Designing a minibinder against a plant SKP1 domain

The surface covered by the binder was largely helical, with hydrophobic side chains bordered by charged ones. It belonged to a SKP1 component dimerisation domain-containing protein from green plants. Nothing was tested at the bench: all structures and effects on binding were model predictions.

Target sequence: MKSYIWLKTCDGSIEQVEEEVAMVIPMVCREVFQNSMGSAKKSAIPLPERVTNTDILSLVLDYCRFHQVLGRSDRERRSFDEKFIRIDQERLCDLAAAAHSLKLKPLVDLTCKALARMIEGKTTEEIRETFHIPDDLTEEEKLEPIRNMPDDSRIRLLNRLYAKKRKELKEKEKQKAAEVEKERMDGLILEIRRRKLHEPKG

Starting binder sequence: SRLLDFAEIMLSREGMYTPETERLIEAAIEAATPAERRRALRRLRRYLRRRATTPEQREALAIVMQILNFALGVPQ

This is the structural model for those sequences.
Amino acid sequence: MKSYIWLKTCDGSIEQVEEEVAMVIPMVCREVFQNSMGSAKKSAIPLPERVTNTDILSLVLDYCRFHQVLGRSDRERRSFDEKFIRIDQERLCDLAAAAHSLKLKPLVDLTCKALARMIEGKTTEEIRETFHIPDDLTEEEKLEPIRNMPDDSRIRLLNRLYAKKRKELKEKEKQKAAEVEKERMDGLILEIRRRKLHEPKG
Amino acid sequence: SRLLDFAEIMLSREGMYTPETERLIEAAIEAATPAERRRALRRLRRYLRRRATTPEQREALAIVMQILNFALGVPQ
Repeated sequence: MKSYIWLKTCDGSIEQVEEEVAMVIPMVCREVFQNSMGSAKKSAIPLPERVTNTDILSLVLDYCRFHQVLGRSDRERRSFDEKFIRIDQERLCDLAAAAHSLKLKPLVDLTCKALARMIEGKTTEEIRETFHIPDDLTEEEKLEPIRNMPDDSRIRLLNRLYAKKRKELKEKEKQKAAEVEKERMDGLILEIRRRKLHEPKG
Repeated sequence: SRLLDFAEIMLSREGMYTPETERLIEAAIEAATPAERRRALRRLRRYLRRRATTPEQREALAIVMQILNFALGVPQ
């Protein structure tokens, strides 16, 4: 008899997955255990923000589904991995981020090695071409030493490249603070319930 | 930003993404002048170099600095 788990991506999509496949993901395993101890109806497990959509989740699950099967040889696993990472660099980056947020160390290692090979020993222009990053500099700005580049032009380039990162850092701080507050409140509620159970005197 | 995410993942998997690493990267991003940015990047490189004791960590440092130099417009 097969059991299924429902996973919710950041964009709100929901995916039904065989339990033995989903349990490869540490946070899912923890959530399933906690819910089996509770009385609340089981609902879709929300995934971290870096698991943005069904496309990325499907890649993660394909990896888990293959490697979850017992009895596969080391050669079979390596052959799968070599083919699995033959995807465009944009998806590979997204997959690495998703794997990292899910704490799937083998998948993080696999994707990081693939990405490192794309970058190692390459020039600035080769990296720009590989990752399709637009070049906003004029031909004159390209010829000037960076030291002589107008501060405004360099700031625009840096702001474009890092604007999302500043926003993500602020959002992580907000989420971290909210998780700490939730854990504090959950702990307080549990302590109140324990005191009531162990102090029957009115 | 995908490349910055990758750089941070590389550091994290090698145990080199500490609160100080995060502060130094943020300082480079928010630097108001090129001199401040170069100074922040030199501090970051020095900090990570001291922590990169294994061949894997040294490889990660090299890749990460290549990414950061590219992203911040330094031709190194």

The 76-residue binder met the target mainly through helices 1 and 4. Each mutant was made from, and compared with, the best design so far, called the incumbent. Below, edited residues are the binder's, and the partners they touch are the target's.

1. The first mutant was R13N + E22M + A32L + P34Y. R13 had lain against V108 and C112 and formed a salt bridge with D109; the others had no steady partners. The combination was predicted to be harmful. The binder shifted, N13 hydrogen-bonded to K105 and D109 but left C112, and Y34 reached I146. Binder F6 also lost A116, so poorer nonpolar packing may have contributed.

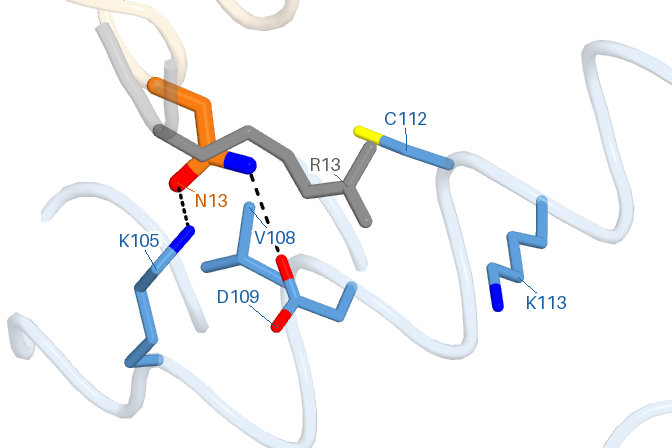
R13N near target K105, V108, D109 and C112, with the old side chain gray, the new one orange and target residues blue. Dashes in these pictures mark polar contacts in a single prediction; a bond that most other predictions lack is treated as absent in the text.

2. In F6I + M10L + Q66K + F70L, F6 had covered C112, L115, A116 and I119, and M10 had touched C112. Q66 had hydrogen-bonded to the backbone of I119 and K122, while F70 rested on T124, I127, R128 and I133. Harm was predicted, and the starting design stayed. In a shifted pose, I6 touched only C93 and L115, K66 lacked the backbone bonds, and L70 left T124. Weaker packing and lost hydrogen bonds were both plausible causes.

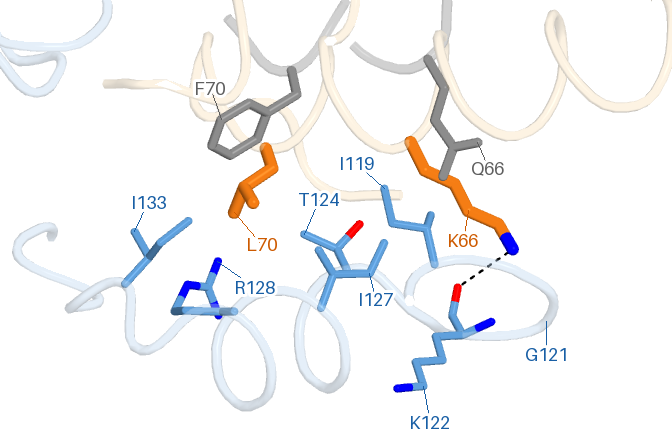
Q66K and F70L beside target I119, K122, T124, I127, R128 and I133.

3. R2H + L72M replaced an arginine that touched C93 and formed salt bridges with E90 and D94, and a leucine without steady contacts. The pair was predicted to be very harmful. The binder moved, and H2 retained only C93. Short and mostly uncharged, histidine probably could not satisfy the acidic patch.

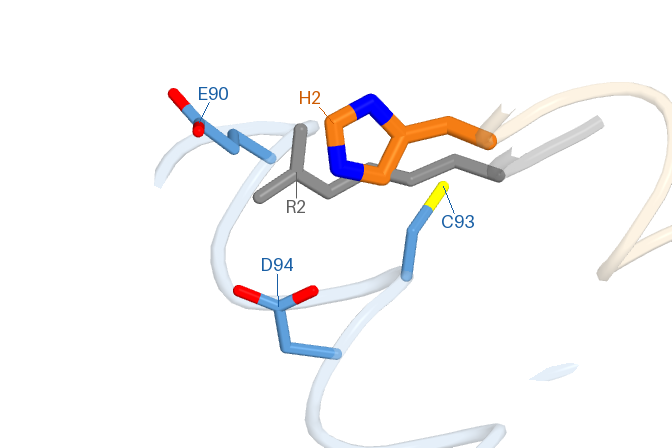
R2H beside target E90, C93 and D94.

4. Next came L4V + D5E + I9W + F70Y. L4 had touched Y162, D5 had paired with R50, I9 had nestled against A96, A97 and H100, and F70 had occupied the site around I127. The prediction was strongly harmful. No reliable binding arrangement emerged; crowding by tryptophan was one untested possibility.

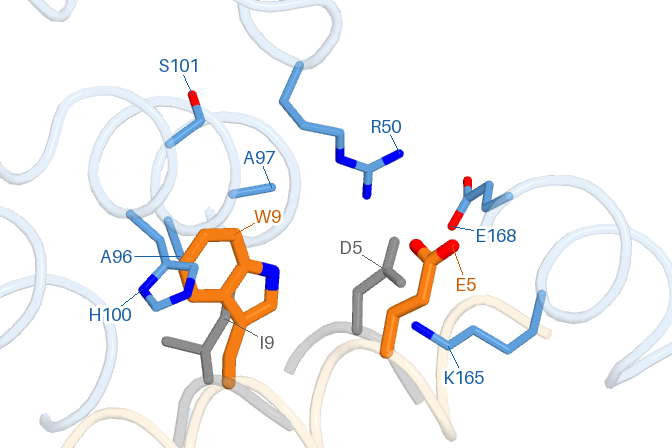
I9W and D5E, laid onto the earlier pose, near target R50, A96, A97 and H100.

5. D5A + I29F + P34E + Q66L altered the partner of R50, a contact with Y162, a free proline and the glutamine bonded to the target's backbone. This mutant was predicted to be severely harmful. It could not be placed with confidence, perhaps because alanine and leucine cannot make the polar bonds of D5 and Q66.

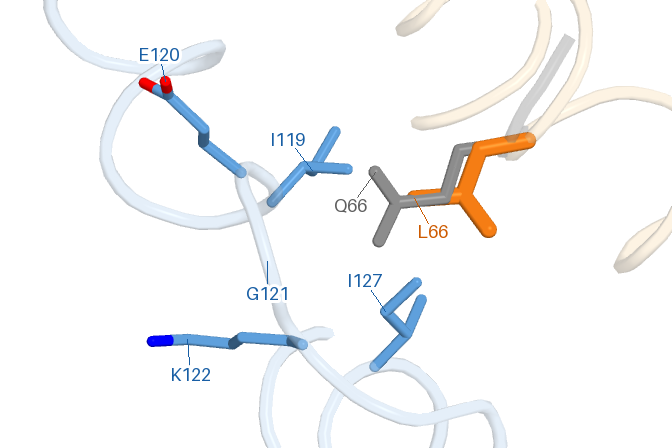
Q66L, laid onto the earlier pose, near target I119, E120, G121 and K122.

6. L68S + G73N + P75H changed residues in and after helix 4, none with a steady target partner. The edits were predicted to be very harmful. The binder's placement became uncertain, which the contacts did not explain.

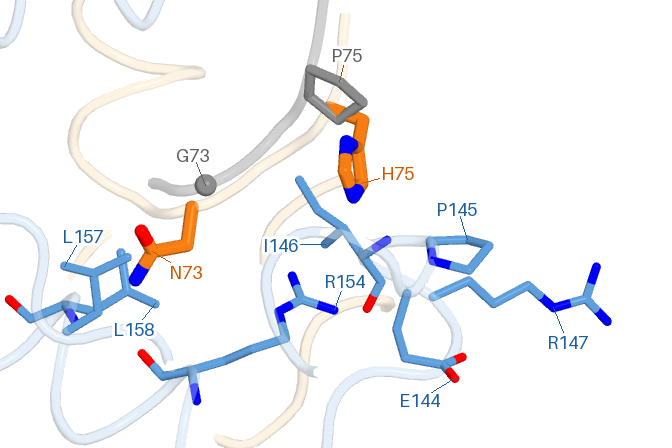
G73N and P75H, laid onto the earlier pose, near target I146, R147, R154 and L158.

7. P34R + A35R put arginines in helix 3, where neither old residue steadily touched the target. The change was predicted to be harmless but no improvement, and was not kept. R34 only grazed D151, D152 and I155, and R35 found no partner, so the new charges apparently had little to do.

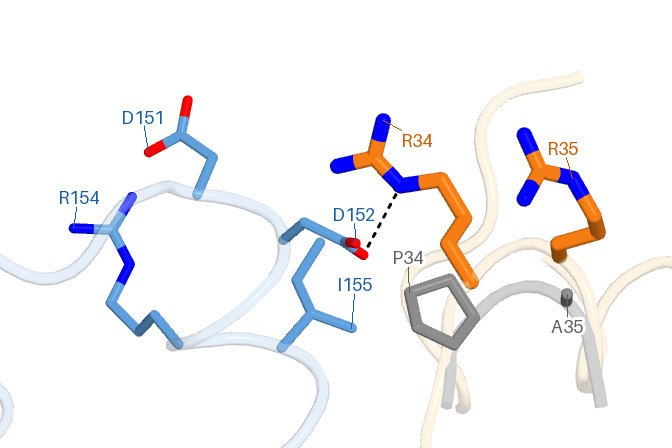
P34R and A35R near target D151, D152, R154 and I155.

8. A32P + E59H changed a free loop alanine and a glutamate lying close to the like-charged E120. Predicted to be helpful, this mutant became the incumbent. H59 hydrogen-bonded to E120, while P32 made no steady contact. Turning repulsion into attraction was the likeliest reason, although proline may also have stiffened the loop.

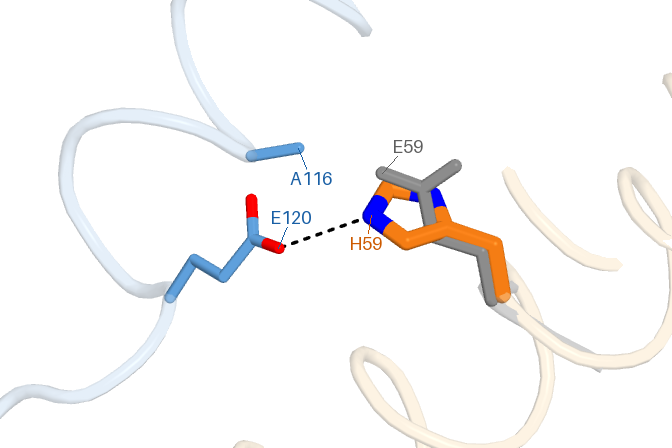
E59H beside target A116 and E120.

9. In R2Y + H59F + F70Y + A71V, R2 had engaged E90 and D94, H59 had bonded to E120, F70 had sat by I127, and A71 had brushed I155. Severe harm was predicted. No dependable complex was found, possibly because the edits removed partners for the target's acidic residues.

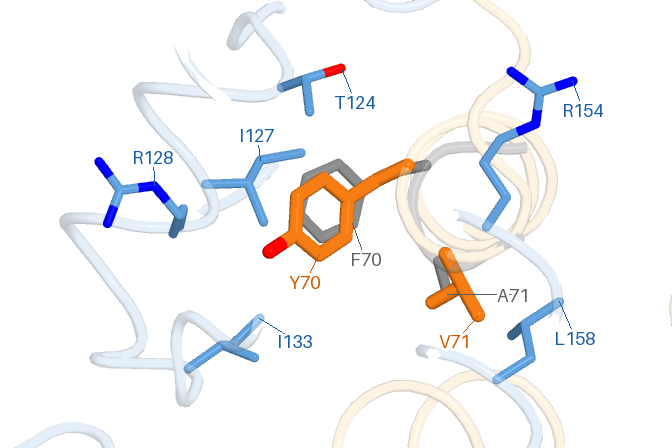
F70Y and A71V near target T124, I127, R128, I133 and R154.

10. R37A + Q66N + I67M replaced a salt-bridge partner of D152, the backbone-binding glutamine and an isoleucine against I119. The set was predicted to be highly harmful. The pose was unresolved. Asparagine keeps glutamine's amide but may have been too short to reach the backbone.

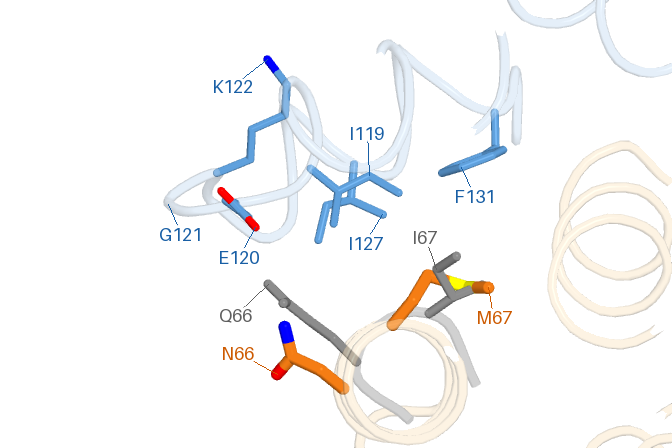
Q66N and I67M near target I119, K122, I127 and F131.

11. P34R + A35R + F70A was built on an incumbent in which P34 touched D152, A35 was free, and F70 covered T124, I127, R128 and I133. It was predicted to be helpful and was carried forward. The binder shifted: R34 formed a salt bridge with D136, A70 kept I127 and hydrogen-bonded through its backbone to R128, and binder I63 gained I119. Removing the ring may have let helix 4 reseat. The arginines had made little difference in mutant 7, but the different background left the credit uncertain.

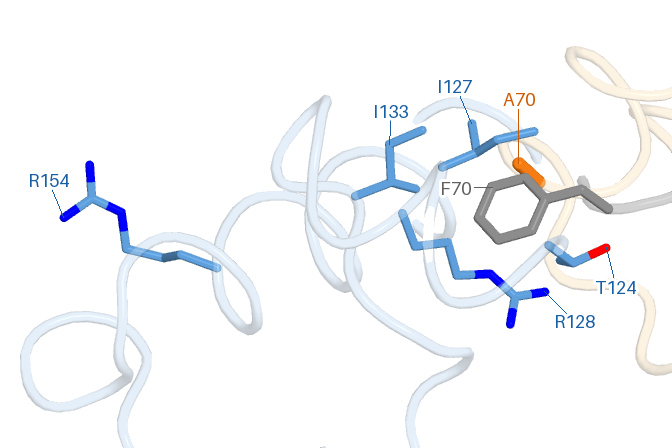
F70A beside target T124, I127, R128 and I133.

12. R13H + T21V + I67A + N69F followed. R13 had touched V108 and C112 and paired with D109, T21 had been free, I67 had met I119, and N69 had skimmed T124 and R128. The prediction was helpful, making this the incumbent. In a shifted pose, H13 lay against K105 and V108 and hydrogen-bonded to D109, and A67 and F69 made only glancing contacts. Binder S1 gained target Y162, and binder Y17 bonded to target K170. This wider reach may have helped, but no edit was isolated.

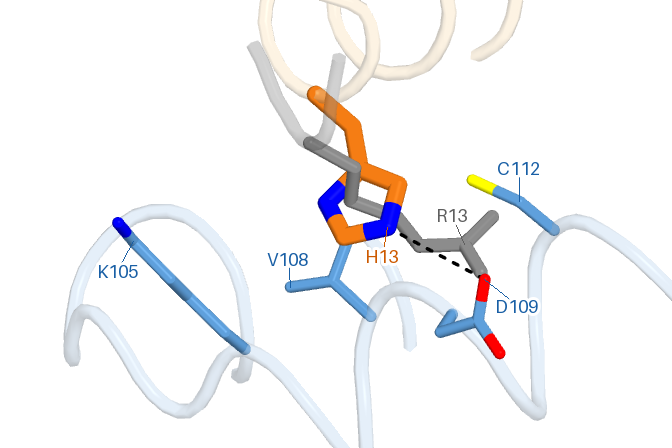
R13H beside target K105, V108, D109 and C112.

13. R2E + I9V + I63L changed the partner of E90 and D94, a contact with A97 and H100, and another with A116, I119 and E120. The mutant was predicted to be very harmful. As the binder shifted, L63 kept its partners and V9 traded H100 for A96. E2 sat near target E90, and binder D5 near target D94, suggesting repulsion where salt bridges had been.

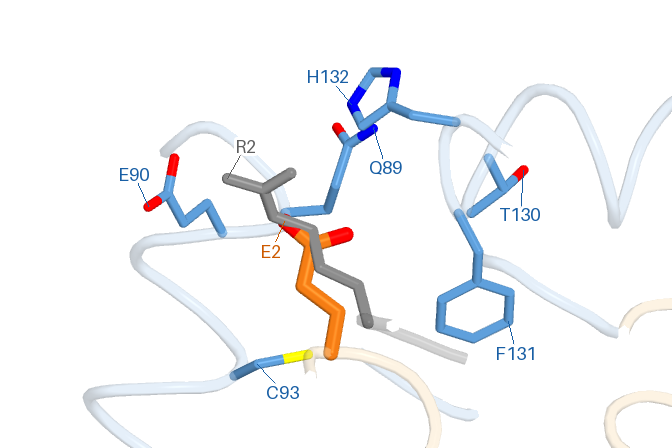
R2E near target E90, C93 and F131, with the old binder laid onto the new pose.

14. In I29S + E30G + L72A, I29 had rested on N159, A163 and R166, E30 had paired with K167, and L72 had brushed R128 and N159. The edits were predicted to be harmless, without gain, and the incumbent stayed. The pose moved and both helix 2 positions lost their partners, suggesting that those contacts were dispensable.

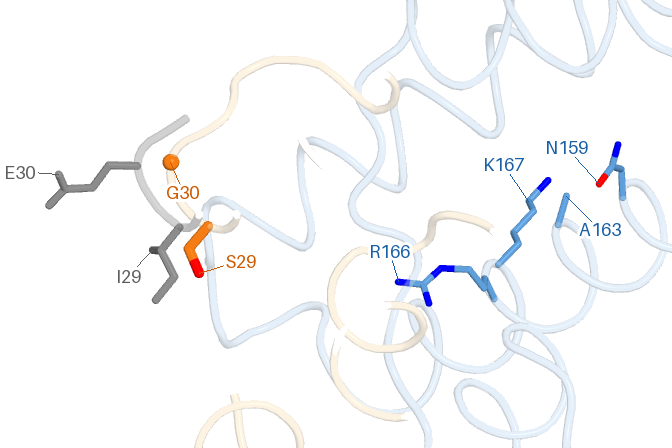
I29S and E30G near target N159, A163, R166 and K167.

15. S1W + A31Q + V74T replaced a serine whose backbone hydrogen-bonded to Y162 and loop residues grazing R156 and T124. This was predicted to be harmful. W1 still touched Y162 but without the bond, and binder E30 lost K167. The latter loss had been tolerated in mutant 14, so the cause remained unclear.

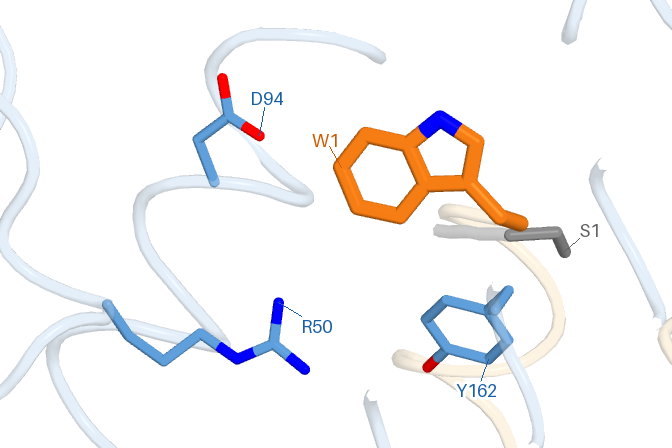
S1W near target R50, D94 and Y162.

The best design was mutant 12, carrying R13H + T21V + A32P + P34R + A35R + E59H + I67A + N69F + F70A. It was predicted to bind far better than the start, with a confidently modelled interface.

Final binder sequence: SRLLDFAEIMLSHEGMYTPEVERLIEAAIEAPTRRERRRALRRLRRYLRRRATTPEQRHALAIVMQALFAALGVPQ

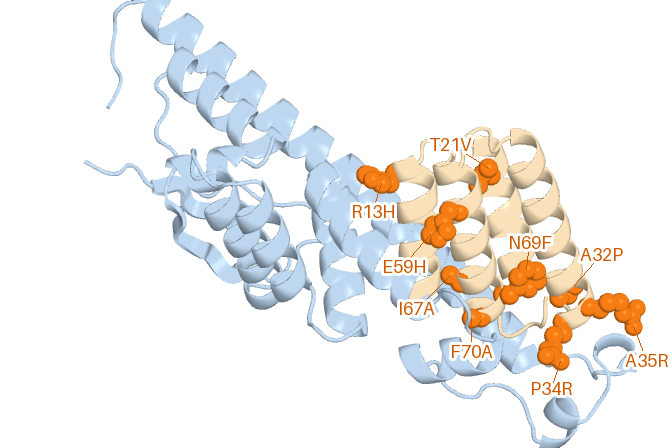
The final complex, with the target pale blue, the binder pale orange and side chains that differ from the start as orange spheres.

The predictions favored an interface carried by binder helices 1 and 4, although grouped edits left individual contributions uncertain. Helix 1 was best served by arginine at 2 for target E90 and D94, aspartate at 5 for R50, phenylalanine at 6 for C112, L115 and I119, and isoleucine at 9 for A97 and H100. Histidine at 13 suited the site around D109. In helix 4, the favored residues were a hydrogen-bonding histidine at 59 for E120, hydrophobic isoleucine at 63, glutamine at 66 for the backbone of I119 and K122, and small alanines at 67 and 70. The predictions argued against acids facing E90 or E120, replacing binder R2 or Q66, and tyrosine at 70.